Student: Which surface of the target does this nanobody cover? The target is the bacterial Thoeris protein ThsB, a TIR-like domain-containing protein.

Target sequence: MAYKNKVYVSMDADNDLRYYYLMKAWKQSDYTSFNFYDAHDINNIYDKSEASIKAGLQERFRKTKVFVLLVGEHTKYMYKYVRWEIEQAIKRKIPCIVVNLNGKRSEDQNRCPALMRDNLAVHISFNAKILQYALENWPEFDEKCRKEGKTGAYYYKENVYEKLGMY

Starting nanobody: QVQLQESGGGLVQAGGSLRLSCVASGRISRKTLWVWFRQAPGKERKFVAAIYEGLTNYAESVKGRFTISRDNAKNTVHLQMNSLKPEDTAVYYCHSKDTDTDDEYWGKGTQVTVSS

Co-folded model of the target and the binder:
Amino acid sequence: MAYKNKVYVSMDADNDLRYYYLMKAWKQSDYTSFNFYDAHDINNIYDKSEASIKAGLQERFRKTKVFVLLVGEHTKYMYKYVRWEIEQAIKRKIPCIVVNLNGKRSEDQNRCPALMRDNLAVHISFNAKILQYALENWPEFDEKCRKEGKTGAYYYKENVYEKLGMY
Amino acid sequence: QVQLQESGGGLVQAGGSLRLSCVASGRISRKTLWVWFRQAPGKERKFVAAIYEGLTNYAESVKGRFTISRDNAKNTVHLQMNSLKPEDTAVYYCHSKDTDTDDEYWGKGTQVTVSS
């Protein structure tokens, strides 16, 4: 089943934007048909104030069903927009998926921003198959966790990756 | 106006190799995303490989067997395909997107047929 809900992607645009463009290439295949918000267009608009940019991003958050954070070497230091975006996702109780750009399949305590480390989220590697799997399955699990008062970092067992052809 | 032309397809036995090339006519920005897709008859188009500013990414089904590379001097992107399998049989399409202008281009495709 193709995932059709709006996905907000947050990343360190200074260092990790090229990974976002690789993810956009995935959209043109039969296993990734969801709409990513194009966060780089907002980040590339000259002469807009921080307040104006954040107002536009708040409208995107209003429509967002899943929040995806790309975690690279410097993501935790990006407090102007990335930290604010994480705060928005947490406040709105949006299901969060963390994608480790170094390929780690569980929480990276060194690289993951502190606000996200304390938050209910699933942590996955940078791969189209596991991202599609998480988009399809994590929101329901997130809802169950919240009803049960559970929080913190989650990850998929190795057999999930193996069933997706990832060894 | 940029036009993309694929070449290097053909018939090959399983276990063999092919090298696809995609040549762009006209100027191509260094901030261009290059993607190879493939489409088998009656199937949806599938992502194969991409390259952007030196960073590469591969579909799991081809990882370790295929290599994408870019020759900026010749406005050319290559797909080296090793250890070919019958399931790799498809029309392979080259796609480019300029990330500054959002201009996109598609080639007409080149047939790859892998016999058992």
């Amino acid at each position: 089943m193709a995932y059709k809900n709006k996905v907000y992607v947050s990343m360190d645009a200074d260092n990790d934007l090229r990974y976002y463009y690789l993810m956009k290439a995935w959209k043109q295949s039969d296993y990734t048909s969801f709409n990513f918000y194009d966060a780089h267009d907002i980040n590339n608009i000259y002469d807009k104030s921080e307040a104006s940019i954040k107002a536009g991003l708040q409208e995107r958050f209003r429509k967002t069903k899943v929040f995806v954070l790309l975690v690279g070497e410097h993501t935790k230091y990006m407090y102007k927009y990335v930290r604010w975006e994480i705060e928005q996702a947490i406040k709105r109780k949006i299901p969060c998926i963390v994608v480790n750009l170094n390929g780690k399949r569980s929480e990276d305590q060194n690289r993951c921003p502190a606000l996200m480390r304390d938050n209910l989220a699933v942590h996955i590697s940078f791969n189209a198959k596991i991202l599609q799997y998480a988009l399809e399955n994590w929101p329901e699990f997130d809802e169950k966790c919240r009803k049960e008062g559970k929080t913190g970092a989650y990850y998929y067992k190795e057999n999930v990756y193996e069933k997706l052809g990832m060894y | 106006q940029v036009q993309l032309q694929e070449s290097g397809g053909g018939l090959v036995q399983a276990g063999g190799s092919l090298r696809l090339s995609c040549v762009a006519s006209g100027r191509i920005s260094r901030k261009t995303l290059w993607v190879w897709f493939r489409q088998a008859p009656g199937k949806e188009r599938k992502f194969v490989a991409a390259i952007y500013e030196g960073l590469t990414n591969y579909a799991e089904s081809v990882k370790g067997r295929f290599t994408i590379s870019r020759d900026n001097a010749k406005n050319t992107v290559h797909l080296q395909m090793n250890s070919l399998k019958p399931e790799d049989t498809a029309v392979y399409y080259c796609h480019s997107k300029d990330t500054d202008t959002d201009d996109e281009y598609w080639g007409k495709g080149t047939q790859v047929t892998v016999s058992s």

Tutor: Mainly a helical stretch from Arg18 to Gln28, plus nearby loops. Hydrophobic residues such as Tyr21, Leu22, Ala25 and Trp26 lie there among charged ones such as Arg18 and Lys24. Numbering is sequential along each chain, not by an antibody scheme. All structures and binding effects here are computed estimates, which experiments would have to confirm.

Student: The first trial is L55V, in the binder's CDR2. What happens?

Tutor: The modelled interaction gets weaker. Leu55 rests against the target's Arg18, Tyr19 and Leu22, while the valine variant has no reliable placement. Valine is shorter and may not reach that patch. Leucine stays.

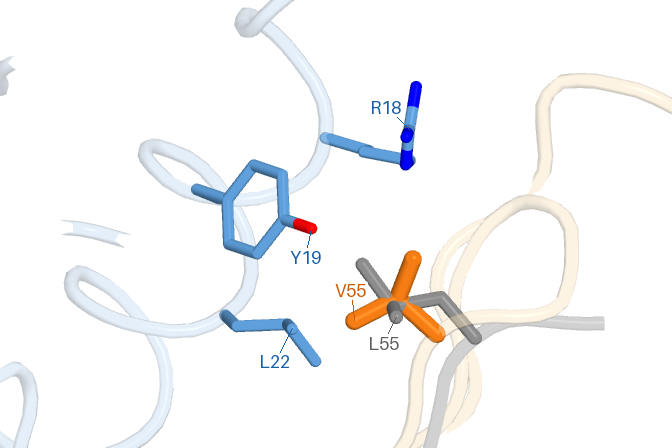
L55V beside the target's Arg18, Tyr19 and Leu22, with the old side chain gray, the new one orange and target residues blue. Each close-up shows one of several predicted models, with close polar atoms joined by dashes; the text counts only contacts that most of the models share.

Student: What about K97F/D102E, both in CDR3?

Tutor: Predicted affinity rises, making this the best design so far. The binder's Lys97 sits near the target's Lys24, positive against positive, whereas Phe97 lies against that side chain. Asp102 has no steady contact, and Glu102 approaches the target's similarly charged Asp41. Relief of the lysine repulsion is a plausible cause, but the changes aren't tested separately.

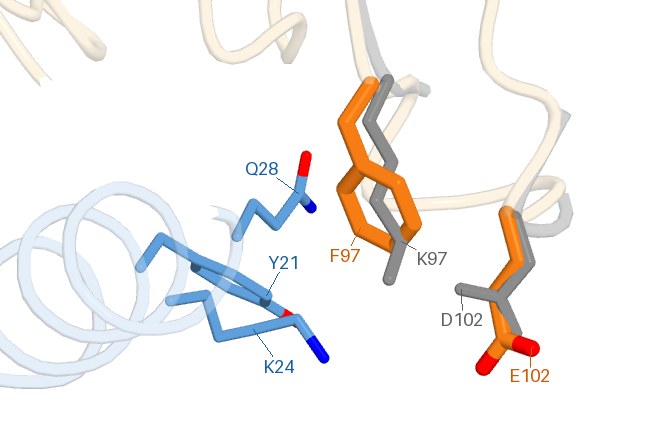
K97F/D102E with the target's Tyr21, Lys24 and Gln28.

Student: And adding Y52I in CDR2?

Tutor: That design is predicted to bind much more tightly, and the change is kept. Tyr52 touches the target's Arg18 and Tyr21; Ile52 holds both and adds Leu22. The binder's Glu53 now meets Arg18 and forms a backbone hydrogen bond to it, though its Leu33 loses the target's Ala25. A compact hydrophobic side chain probably lets the loop settle closer to the helix.

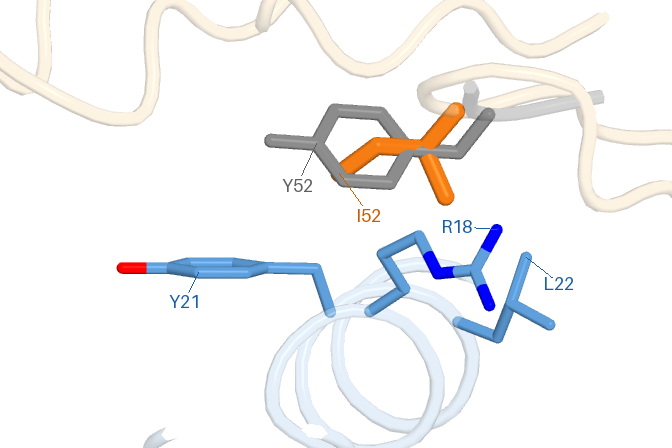
Y52I with the target's Arg18, Tyr21 and Leu22.

Student: How does L55Y/T99F fare, spanning CDR2 and CDR3?

Tutor: Predicted affinity falls sharply, so both changes are dropped. Leu55 normally covers the target's Arg18, Tyr19 and Leu22, and Thr99 touches its Tyr21. The variant can't be placed with confidence. Either new ring might crowd the helix.

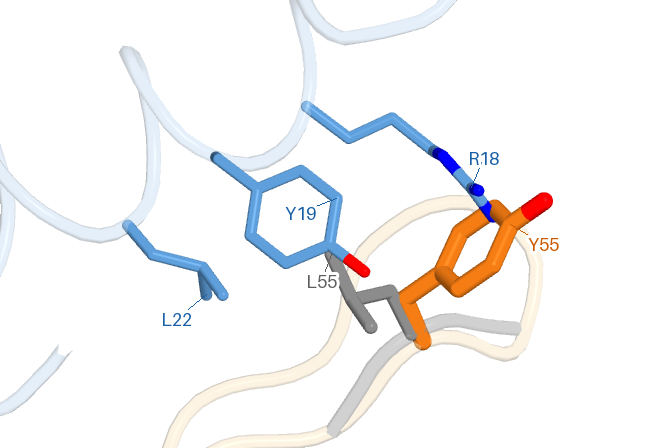
L55Y laid onto the earlier design's pose, with the target's Arg18, Tyr19 and Leu22.

Student: What of V35F/D100M, in CDR1 and CDR3?

Tutor: The modelled interaction gets far weaker, and neither is kept. The binder's Val35 faces the target's small Ala25, while Asp100 has no steady partner. No dependable binding position emerges. Phenylalanine may be too bulky for so close an approach, though methionine could contribute.

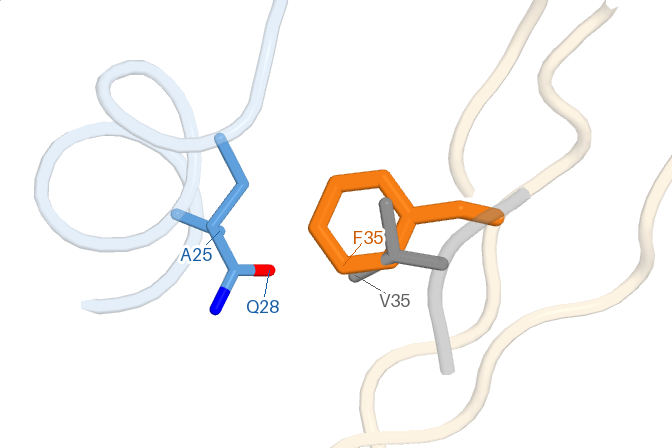
V35F with the target's Ala25 and Gln28.

Student: Suppose CDR2 takes I52Q/N57V?

Tutor: It is predicted to bind much more weakly than the best design so far, and its placement is uncertain. The binder's Asn57 touches the target's Leu22 and Trp26 and hydrogen-bonds to the tryptophan, which valine's side chain cannot do. Glutamine also puts a polar group where Ile52 makes hydrophobic contact. Either could matter.

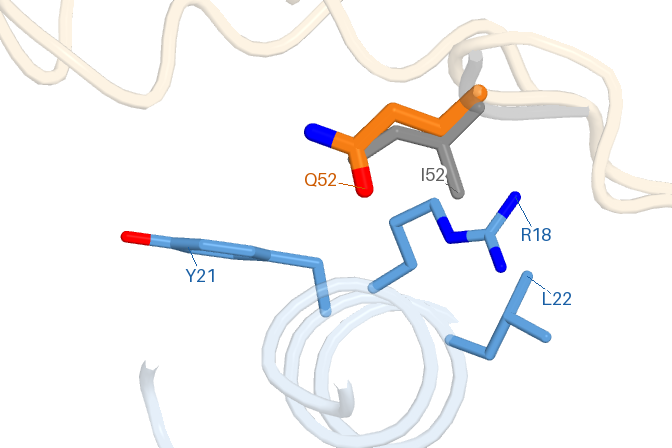
I52Q laid onto the earlier design's pose, with the target's Arg18, Tyr21 and Leu22.

Student: Next is N57F/E104N, in CDR2 and CDR3.

Tutor: Predicted affinity is much lower, so the pair is discarded. Phe57 retains the target's Leu22 and Trp26 and reaches Phe126, but the hydrogen bond disappears. Asn104 loses the glutamate's faint contact with the target's Gln28. Elsewhere, the binder's Ile52 leaves Tyr21, its Phe97 leaves Lys24, and its Glu53 loses the backbone bond to Arg18. The new ring may gain its contact by displacing the rest.

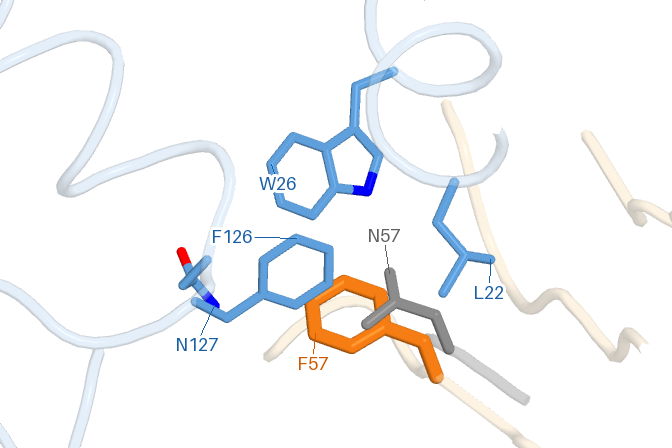
N57F with the target's Leu22, Trp26, Phe126 and Asn127.

Student: And N57P/F97I?

Tutor: Predicted affinity drops a long way, and the best design so far stands. Pro57 keeps the target's Leu22 but loses Trp26 and its hydrogen bond. Phe97 by now touches the target's Tyr21 and Lys24; Ile97 reaches only Tyr21. The binder's Glu102 gains a hydrogen bond to Tyr21, but its Phe47 leaves Ala25, its Ile52 leaves Tyr21, and its Glu53 loses the bond to Arg18. Proline may distort CDR2, though its share is unclear.

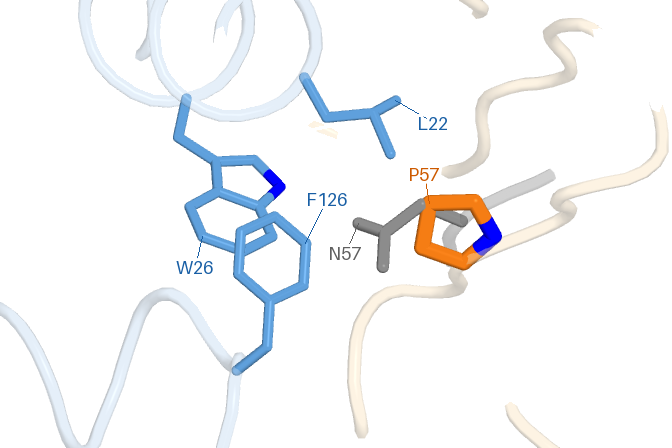
N57P with the target's Leu22, Trp26 and Phe126.

Student: What comes of the neighbouring changes I52F/E53Q?

Tutor: The modelled interaction becomes much weaker, so neither carries forward. The binder's Ile52 and Glu53 both meet the target's Arg18, and the variant has no trustworthy pose. The ring may fit poorly, and glutamine removes a negative charge near that arginine.

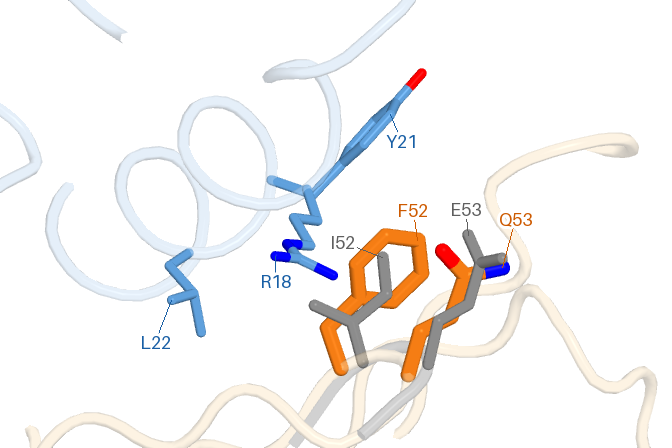
I52F/E53Q with the target's Arg18, Tyr21 and Leu22.

Student: What if the pair is I52F/E102D?

Tutor: This version is predicted to bind far more weakly and is set aside. Phe52 touches the target's Arg18 and Tyr21 but misses Leu22, while the binder's Leu33 regains Ala25. That is the pattern seen with tyrosine, suggesting that a ring here prevents the closer fit. Asp102 moves away from the target's Asp41 and has no steady contact, so its role is unresolved.

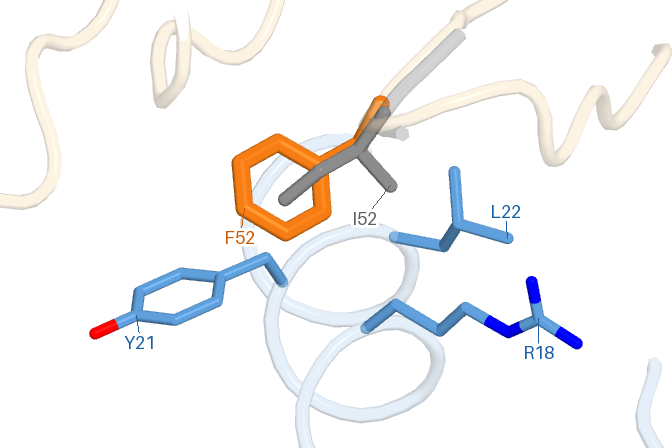
I52F with the target's Arg18, Tyr21 and Leu22.

Student: How about I52Q/E102Q?

Tutor: Predicted affinity is far lower, with no reliable pose, and the pair is dropped. Neutralizing the binder's Glu102 should ease repulsion from the target's Asp41, but any benefit is hidden. Both trials with Gln52 go the same way, hinting that this site favors a nonpolar side chain.

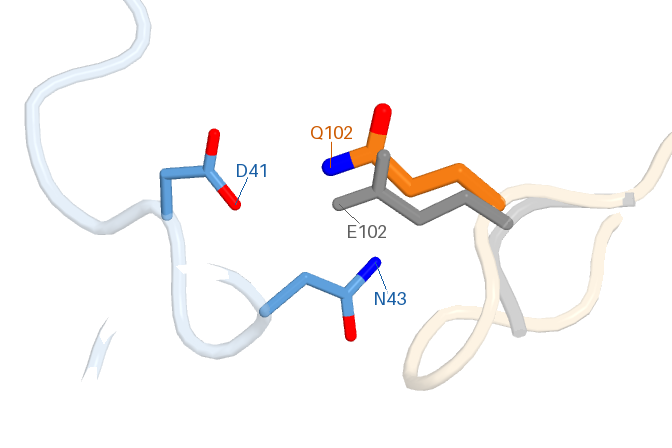
E102Q laid onto the earlier design's pose, with the target's Asp41 and Asn43.

Student: And I52G alone?

Tutor: The modelled interaction weakens greatly, so isoleucine stays. Glycine has no side chain to fill the space between the target's Arg18, Tyr21 and Leu22, and it may loosen the loop. The placement is uncertain, but the gain from Y52I apparently takes more than removing bulk.

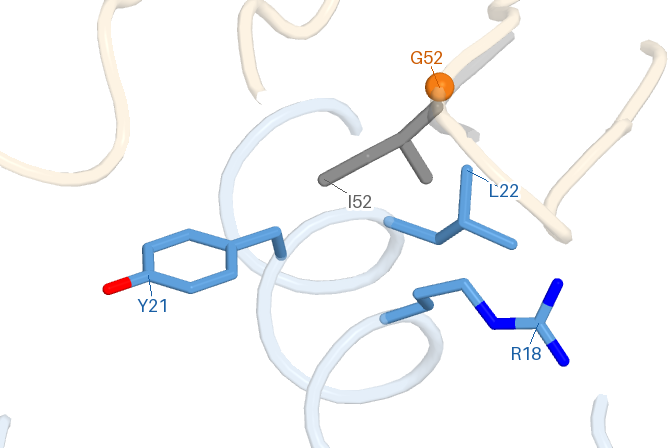
I52G laid onto the earlier design's pose, with the target's Arg18, Tyr21 and Leu22.

Student: What does H95Y do, at the base of CDR3?

Tutor: Predicted affinity is higher, and this becomes the best design so far. His95 hydrogen-bonds to the target's Gln28. Tyr95 does too, and also lies against it. That extra contact probably outweighs the loss of a backbone hydrogen bond between the binder's Arg45 and the target's Asp30.

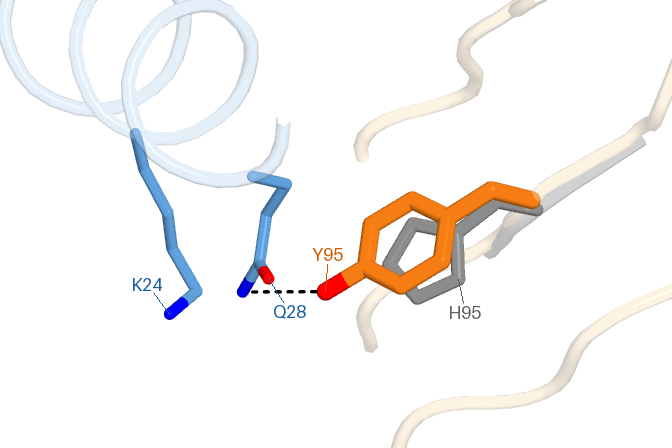
H95Y with the target's Lys24 and Gln28.

Student: On that design, what about E53F in CDR2?

Tutor: Predicted affinity falls, so glutamate remains. Phe53 preserves the backbone hydrogen bond to the target's Arg18 but no longer nestles against that residue. A flexible, negative side chain seems a better neighbour for the arginine.

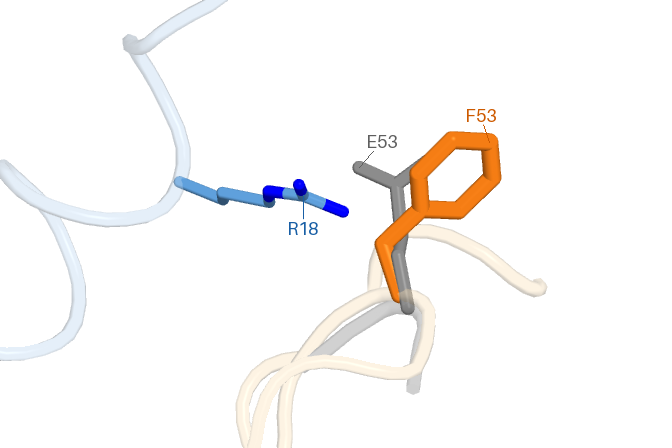
E53F with the target's Arg18.

Student: And T99F/E102Q in CDR3?

Tutor: The variant is predicted to bind much more weakly and isn't kept. In the best design so far, Glu102 sits near the target's Asp38 and touches His40, hydrogen-bonding to it. Gln102 removes the like charge and still touches His40, but loses the bond. Phe99 meets the target's Tyr21 as threonine does, while the binder's Phe97 loses it. The missing bond or competition between the rings could be responsible.

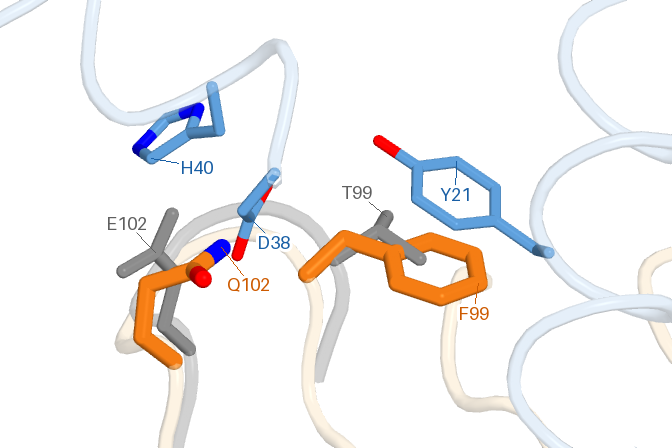
T99F/E102Q with the target's Tyr21, Asp38 and His40.

Student: What happens with I52R/F97M?

Tutor: Predicted affinity falls steeply, and both are dropped. The binder's Arg52 would bring positive charge beside the target's Arg18, while Met97 gives up the ring that spans the target's Tyr21 and Lys24. With no dependable pose, these remain guesses.

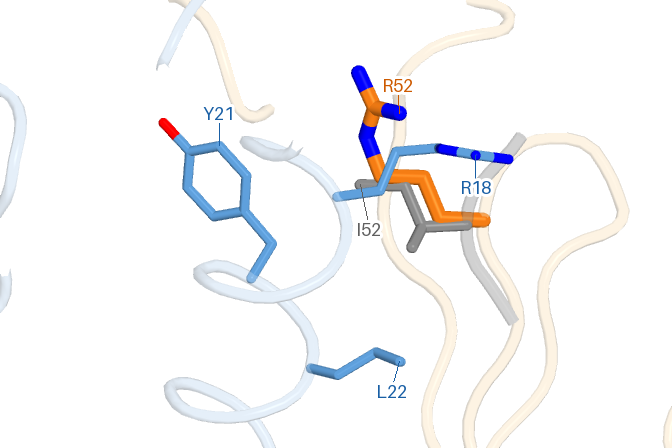
I52R laid onto the earlier design's pose, with the target's Arg18, Tyr21 and Leu22.

Student: Which design is best overall?

Tutor: The one carrying Y52I/H95Y/K97F/D102E. Its predicted affinity is much higher than the starting nanobody's, and its interface is modelled with confidence.

Final sequence: QVQLQESGGGLVQAGGSLRLSCVASGRISRKTLWVWFRQAPGKERKFVAAIIEGLTNYAESVKGRFTISRDNAKNTVHLQMNSLKPEDTAVYYCYSFDTDTEDEYWGKGTQVTVSS

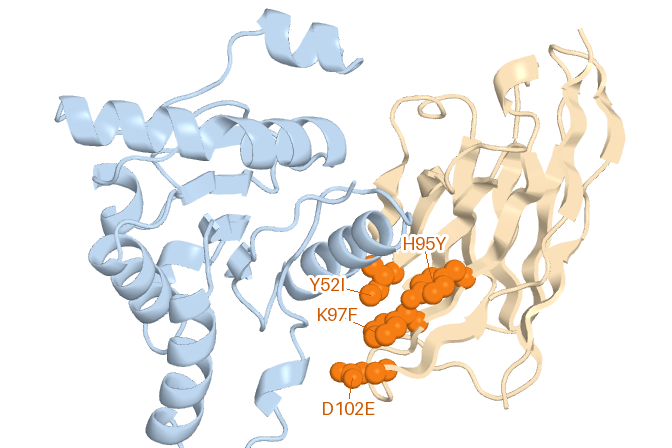
The whole final complex, with the target pale blue, the binder pale orange and side chains that differ from the start as orange spheres.

Student: So what does this target want from a binder?

Tutor: The predictions favor close hydrophobic contact along the helix, supported by hydrogen bonds. In the binder's CDR2, that means compact isoleucine at 52 against the target's Arg18, Tyr21 and Leu22, leucine at 55, and glutamate at 53 beside Arg18. Asparagine at 57 supplies the bond to the target's Trp26.

In CDR3, they favor tyrosine at 95 against the target's Gln28, phenylalanine at 97 across Tyr21 and Lys24, threonine at 99, and glutamate at 102 by His40. Around these, the binder's Leu33, Val35 and Phe47 cover the target's Ala25, its Phe37 and Arg45 meet Gln28, and its Glu60 bonds to Asn127.

The predictions argue against a ring, a polar side chain or glycine at binder position 52, shortening 55, or putting a ring at 53. Bulky rings at 35, 55 and 99, replacements for Asn57, and positive charge facing the target's Arg18 or Lys24 also look unfavorable, though that evidence comes from paired changes and is less certain.